# Mutating a minibinder against a Streptomyces DUF4279 protein

The target is a DUF4279 domain-containing protein from Streptomyces.

Target sequence: MTLAIKKGDLDPGEITRRLNLQPSAVRLPGPDRWDPRGDTDGQWRLQCDERTTKVFSEQLDVILSAIEGQAQILGALKVEGCNVELAVSGYGDNDSQLSFSNSEMARVSRLGIPLTLTPSLSER

Starting binder sequence: DDDEEILSKTTINIGDMEIFIEVYKKDGEAYLRIKINGDGPLIKFNISPEALALFAELMKQLQ

Backbone model:
Amino acid sequence: MTLAIKKGDLDPGEITRRLNLQPSAVRLPGPDRWDPRGDTDGQWRLQCDERTTKVFSEQLDVILSAIEGQAQILGALKVEGCNVELAVSGYGDNDSQLSFSNSEMARVSRLGIPLTLTPSLSER
Amino acid sequence: DDDEEILSKTTINIGDMEIFIEVYKKDGEAYLRIKINGDGPLIKFNISPEALALFAELMKQLQ
């Protein structure tokens, strides 16, 4: 489970300061060696995955507890041109599923950002 | 898994991929689940904040 914030000219230090949250990973804007279009966005990521807990609802609770108080700042970042999303990585095995309780859906929906399912064969 | 009452099922077709979004009730509580038919999606699947708000409201009304 990852909160991902991306922008072409992203300053990850500014995102850290505004959210008052230390990221799990950052990437500075710049050319990608394997993408000659030169459009590698800057990225700011806060992650909770199997390294923390194997239980999906616990991963979700950790991320939501960290960020749900910051929904207004996330909204401002969207207006400023950031792509802001909540991503679930590694989803897509046959018979695999994601389940959200009523309370979990309420918390997620109040963030005002999209939920993205990232396949296990692609980046987080 | 055996006590689930499926209240709503939405199927989304993207190319050769089927995505099922189900609202179900278990032990008196409403849940939303997302299932993928096959080995998983080849691309990112995005649920808009507007759709999330709609699902949250529907689940609230079903509890």

All structures and binding outcomes here are computed predictions, not measurements.

## 1. What does proline do at loop position 42?

Leu42→Pro leaves predicted affinity about unchanged. The binder's leucine only grazes target Pro119, and proline makes no lasting contact, so there seems little to lose. The starting design remains the reference, the best design so far.

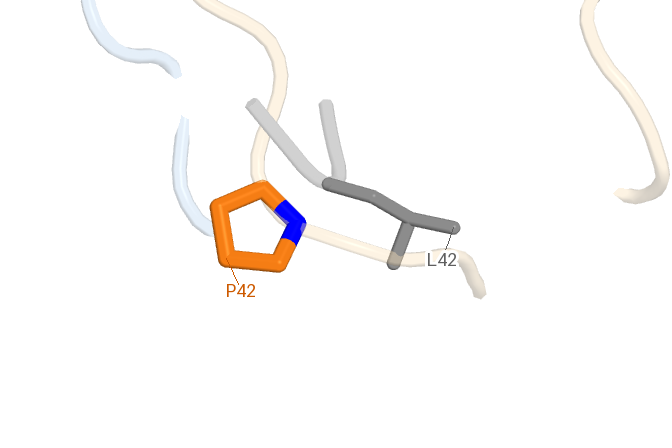
Leu42→Pro, with the old side chain gray and the new one orange; target residues, blue in these close-ups, are too distant to appear. Throughout, dashed lines are the polar contacts of just the one model drawn; the text follows the consensus of the predictions, so the two can differ.

## 2. Can histidine replace the binder's last residue?

Gln63→His ranks worse. Glutamine rests against target Asn102, while the less flexible histidine hardly reaches it. Binder Lys60 also loses its backbone hydrogen bond to that asparagine, suggesting a looser helix end.

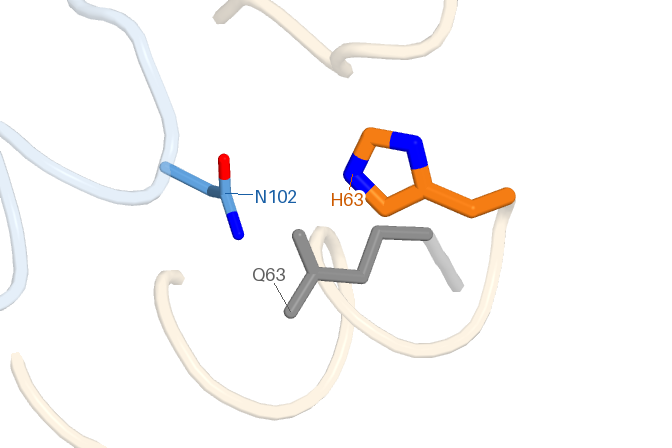
Gln63→His beside target Asn102.

## 3. What if loop, strand and helix change together?

Asp39→Glu, Ile47→Thr, Leu52→Ala and Phe55→Tyr rank far worse, with no reliable placement on the target. In the reference, Asp39 has no stable contact, but Ile47 and Leu52 lie against target Leu115, and Phe55 against target Met105. Smaller or more polar side chains plausibly undermine this hydrophobic cluster, though no single mutation can be blamed.

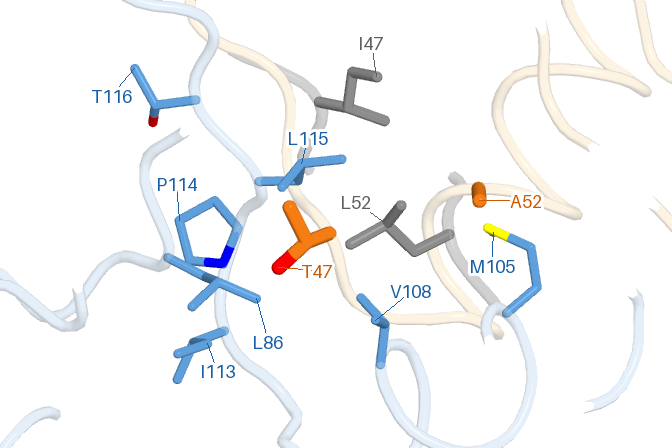
Ile47→Thr and Leu52→Ala, overlaid on the reference pose near target Met105, Val108 and Leu115.

## 4. How does glycine fare at position 30?

With Ala30→Gly, computed binding goes down. This residue in the binder's third strand keeps its backbone hydrogen bond to target Asn102, while another bond to Asn102 shifts from binder Lys60 to Met59. Glycine's flexibility may make the strand less stable.

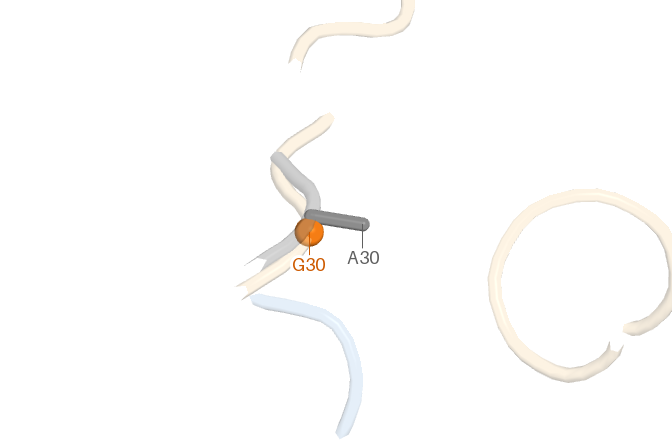
Ala30→Gly, with no target residue near enough to show.

## 5. What happens when one proline arrives and another leaves?

Asn37→Lys, Leu42→Pro, Asn46→Thr and Pro49→Ala together are predicted to stabilize the complex. This mutant becomes the reference.

Lys37, like the asparagine it replaces, makes no lasting target contact, and neither does Pro42. Thr46 preserves the fourth strand's hydrogen bond to target Thr116. In the helix, Ala49 still touches target Gly112 and Ile113 but gives up Pro114. Binder Tyr24 and Leu52 lose contact with target Ser99 and Ser109, respectively.

These contacts do not explain the gain. Threonine's preference for strands may help, but only Leu42→Pro has been tried alone, and it was neutral.

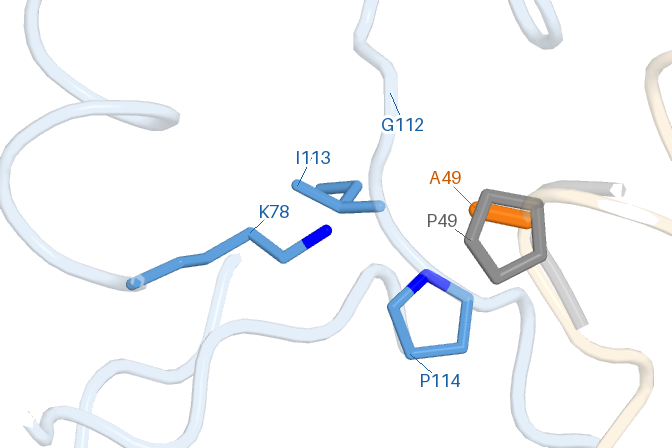
Pro49→Ala near target Gly112, Ile113 and Pro114.

## 6. Does one carbon matter at position 47?

Ile47→Val decreases predicted affinity. Both residues pair through the backbone with target Leu115, so the contacts offer no clear explanation. The shorter valine may fill the space beside the fourth strand less well.

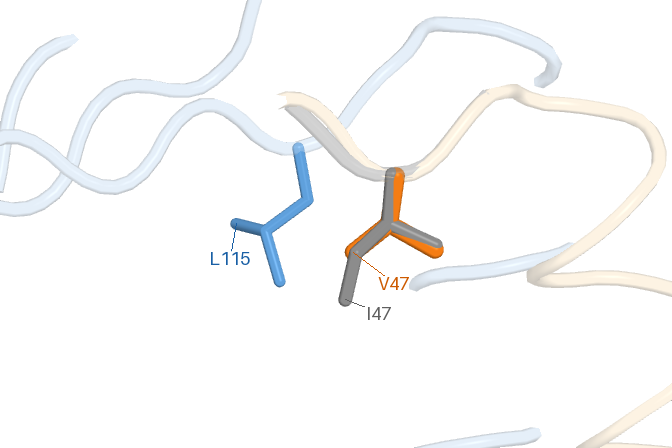
Ile47→Val next to target Leu115.

## 7. How does valine fare at position 30?

Ala30→Val increases predicted affinity and joins the reference. The backbone bond to target Asn102 stays, although binder Lys60 loses its own. Binder Tyr31 now meets target Phe100, and Leu52 meets target Val108 and Ser109.

Valine adds no target contact itself, so the benefit is probably indirect. Glycine, alanine and valine perform in the order of their preference for β-strands, suggesting that a firmer strand helps.

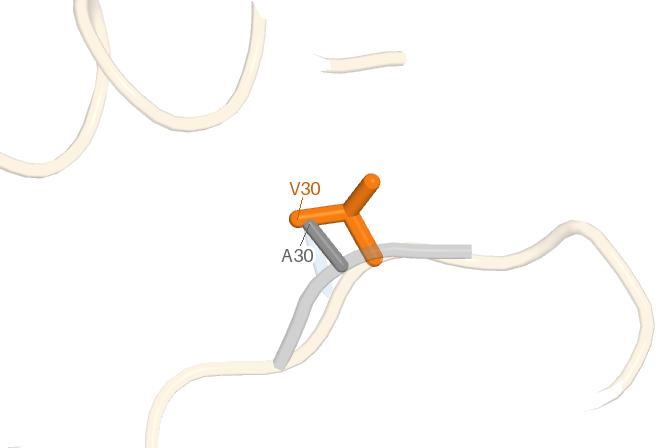
Ala30→Val, with no target residue within drawing range.

## 8. What do three helix mutations and a tryptophan do?

Arg33→Trp, Leu52→Ile, Ala56→Glu and Lys60→Gln are predicted to destabilize the complex. Trp33 adds a hydrogen bond to target Gln97, Glu56 extends from target Met105 to Ala106 and Ser109, and Gln60 skims target Asn102 as lysine did. However, binder Ile52 and Phe55 both lose target Met105. Poorer packing around that methionine, now with a charge beside it, may outweigh the additions.

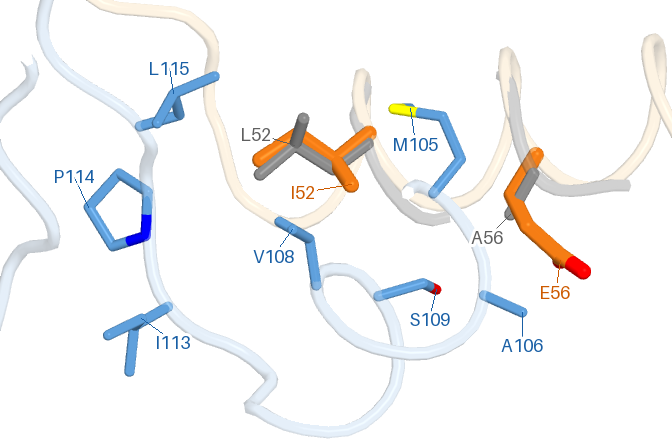
Leu52→Ile and Ala56→Glu near target Met105, Ala106, Ser109 and Leu115.

## 9. Can bulk move from the helix to a strand?

Ile47→Trp, Phe55→Met, Met59→Ala and Gln63→Met send computed binding sharply down. Trp47 keeps its backbone pairing and reaches target Leu117, Met55 still touches target Met105, and Met63 remains marginal. But binder Ala59 and Leu32 lose Met105, while Phe45 and Pro42 lose target Leu117 and Pro119.

The hydrophobic core of the interface appears disrupted. New hydrogen bonds from binder Glu29 to target Ser101 and Ser103 do not compensate.

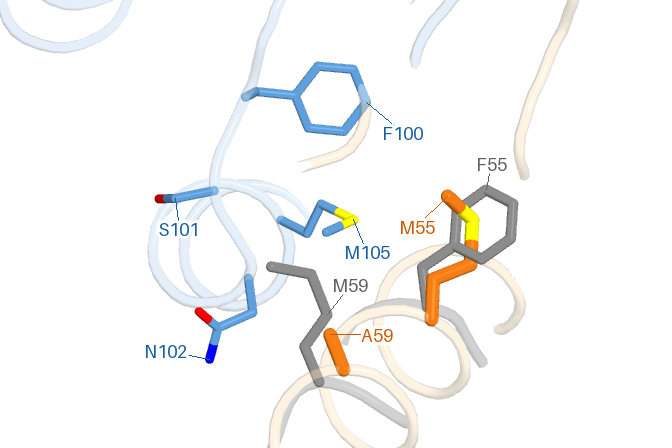
Met59→Ala and Phe55→Met beside target Phe100, Asn102 and Met105.

## 10. Is there room for a methyl group at position 38?

Gly38→Ala ranks about level with the reference and is not kept. The binder loop loses its backbone hydrogen bond to target Asn94, which suggests that this bond contributes little.

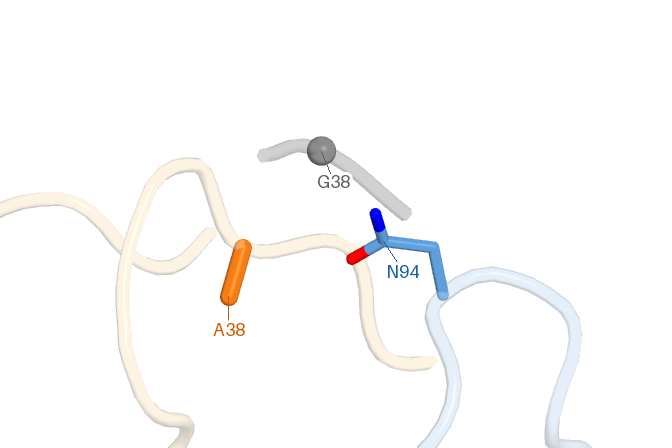
Gly38→Ala near target Asn94.

## 11. How do new charges on the fourth strand behave?

Lys35→Thr, Phe45→Glu, Thr46→Lys and Met59→Tyr cause a large drop in predicted affinity. Thr35 gains a hydrogen bond to target Gln97. Glu45 retains backbone pairing with target Leu117 but loses the side-chain packing, Lys46 trades the bond to target Thr116 for contact with Pro114, and Tyr59 loses target Met105.

Replacing an aromatic ring with a carboxylate beside a leucine is a likely cost, though it is not tested alone.

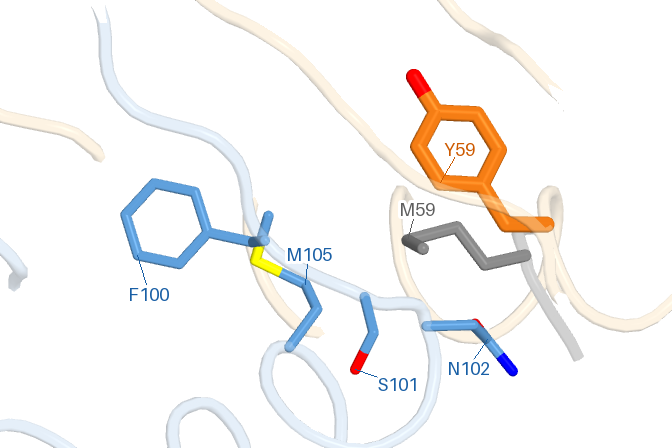
Met59→Tyr near target Asn102 and Met105.

## 12. Does a polar side chain suit position 59?

Met59→Gln ranks worse. Like methionine, this helix residue touches target Asn102 and Met105, and it adds hydrogen bonds to the backbone of target Phe100 and Ser101. Burying an amide means stripping away its water, and the new bonds may not repay that cost.

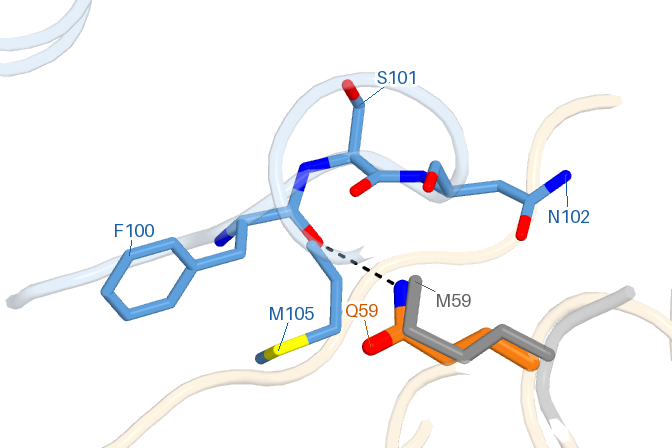
Met59→Gln with target Phe100, Ser101, Asn102 and Met105.

## 13. What does a set of glutamates do?

Arg33→Glu, Gly38→Glu, Asp39→Glu and Gly40→Glu lower computed binding. Glu33 gains a hydrogen bond to target Gln97, but position 38 loses its bond to target Asn94, and Glu39 and Glu40 find no stable partner. Binder Ile34 loses target Leu117, and Ile36 loses backbone pairing with target Ser96. Crowded negative charge and the loss of flexible glycines may distort the loop and adjoining strand.

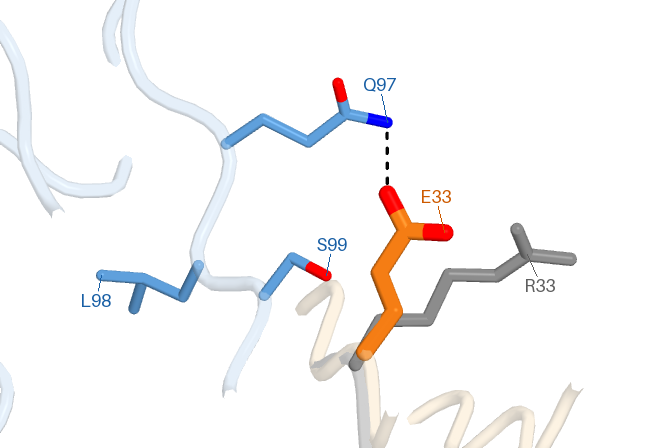
Arg33→Glu opposite target Gln97, Leu98 and Ser99.

## 14. Will an aromatic ring fit at position 32?

Leu32→Phe leaves computed binding essentially where it was, so leucine stays. The ring adds packing against target Phe100, while the backbone bond to that residue and the contact with target Met105 persist. Binder Tyr31, Phe45 and Leu52 lose target Phe100, Leu117 and Val108, respectively, which may cancel the gain.

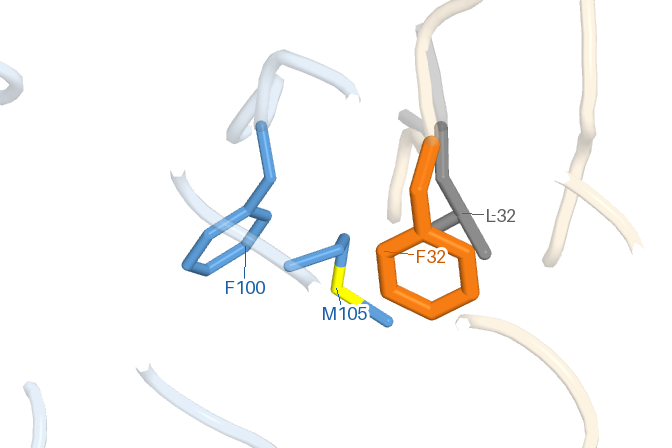
Leu32→Phe beside target Phe100 and Met105.

## 15. Does a branched side chain suit position 59?

Met59→Leu makes no clear difference to predicted affinity and is not adopted. Leucine keeps the contacts with target Asn102 and Met105, and binder Lys60 regains its bond to Asn102. Set beside the glutamine result, this suggests that the site prefers a medium-sized nonpolar residue.

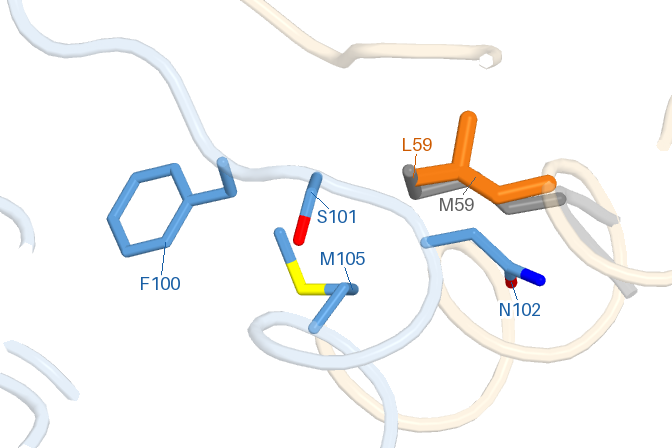
Met59→Leu with target Asn102 and Met105.

## 16. What if the third strand becomes more polar?

Leu32→Ser, Ile34→Asp, Ala56→Met and Gln63→Arg rank far below the reference, and the prediction finds no dependable bound arrangement. In the reference, Leu32 and Ile34 pair with target Phe100 and Leu98 while their side chains cover target Met105 and Leu117. Serine and aspartate are poor substitutes in such oily surroundings. Crowding at Ala56, which also touches target Met105, could contribute, whereas Gln63 has little contact to lose.

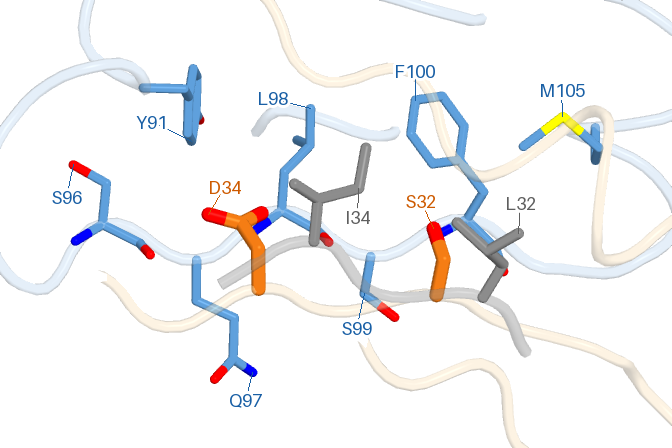
Ile34→Asp and Leu32→Ser, overlaid on the reference pose near target Leu98, Phe100 and Met105.

## 17. How do two leucines, a tyrosine and an alanine combine?

Leu32→Tyr, Lys35→Leu, Ile36→Leu and Pro42→Ala are predicted to destabilize the complex greatly. Tyr32 keeps leucine's contacts, and Leu35 spreads from target Gln97 to Asp95 and Ser96. Leu36 picks up target Pro119 as Ala42 leaves it, but loses target Gly92 and the backbone pairing with Asp95. Binder Phe55 also loses target Met105.

A frayed strand end or a buried tyrosine hydroxyl could be responsible, but this mutant cannot separate them.

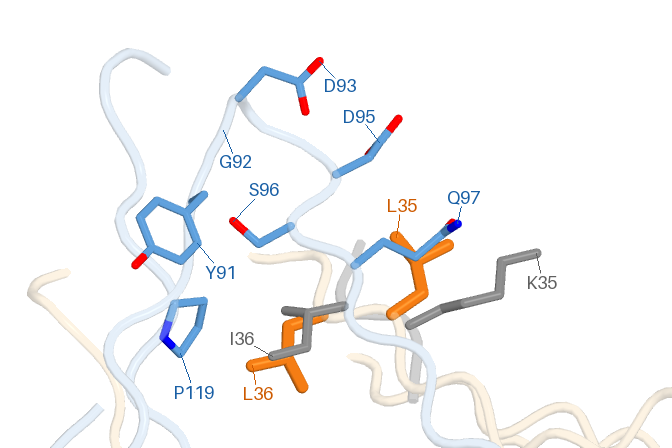
Ile36→Leu and Lys35→Leu near target Gly92, Asp95, Ser96, Gln97 and Pro119.

## What does this target want from a binder?

The best design is mutant 7, carrying Ala30→Val, Asn37→Lys, Leu42→Pro, Asn46→Thr and Pro49→Ala. It ranks far better than the start, with a confidently predicted interface.

Final binder sequence: DDDEEILSKTTINIGDMEIFIEVYKKDGEVYLRIKIKGDGPPIKFTISAEALALFAELMKQLQ

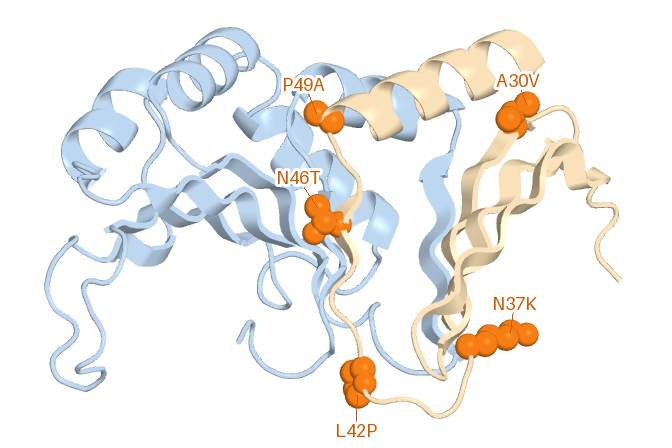
The final complex, with the target pale blue, the binder pale orange and mutated side chains as orange spheres.

The predictions favor a binder that pairs with two target strands. Binder Val30, Leu32, Ile34 and Ile36 hydrogen-bond along the target backbone from Asn102 to Asp95, while Phe45 and Ile47 pair with target Leu117 and Leu115. Strand-forming residues appear to suit these positions: valine beats alanine and glycine at 30, and the fuller isoleucine beats valine at 47. At 46, threonine or asparagine can hydrogen-bond to target Thr116.

They also favor nonpolar cover for the target's hydrophobic patch. Binder Leu32, Leu52, Phe55, Ala56 and Met59 surround target Met105, while Ile34 and Phe45 cover target Leu117. Phenylalanine is tolerated at 32 and leucine at 59. Loop positions 38 and 42 allow some variation, while glutamine is preferred over histidine at 63.

The predictions argue against glycine at 30 and glutamine at 59. Less certainly, since the evidence comes from combined mutations, they disfavor polar or much smaller side chains in the hydrophobic cluster and a run of glutamates at loop positions 38 to 40. Extra hydrogen bonds, including those to target Gln97, are no assurance of higher predicted affinity.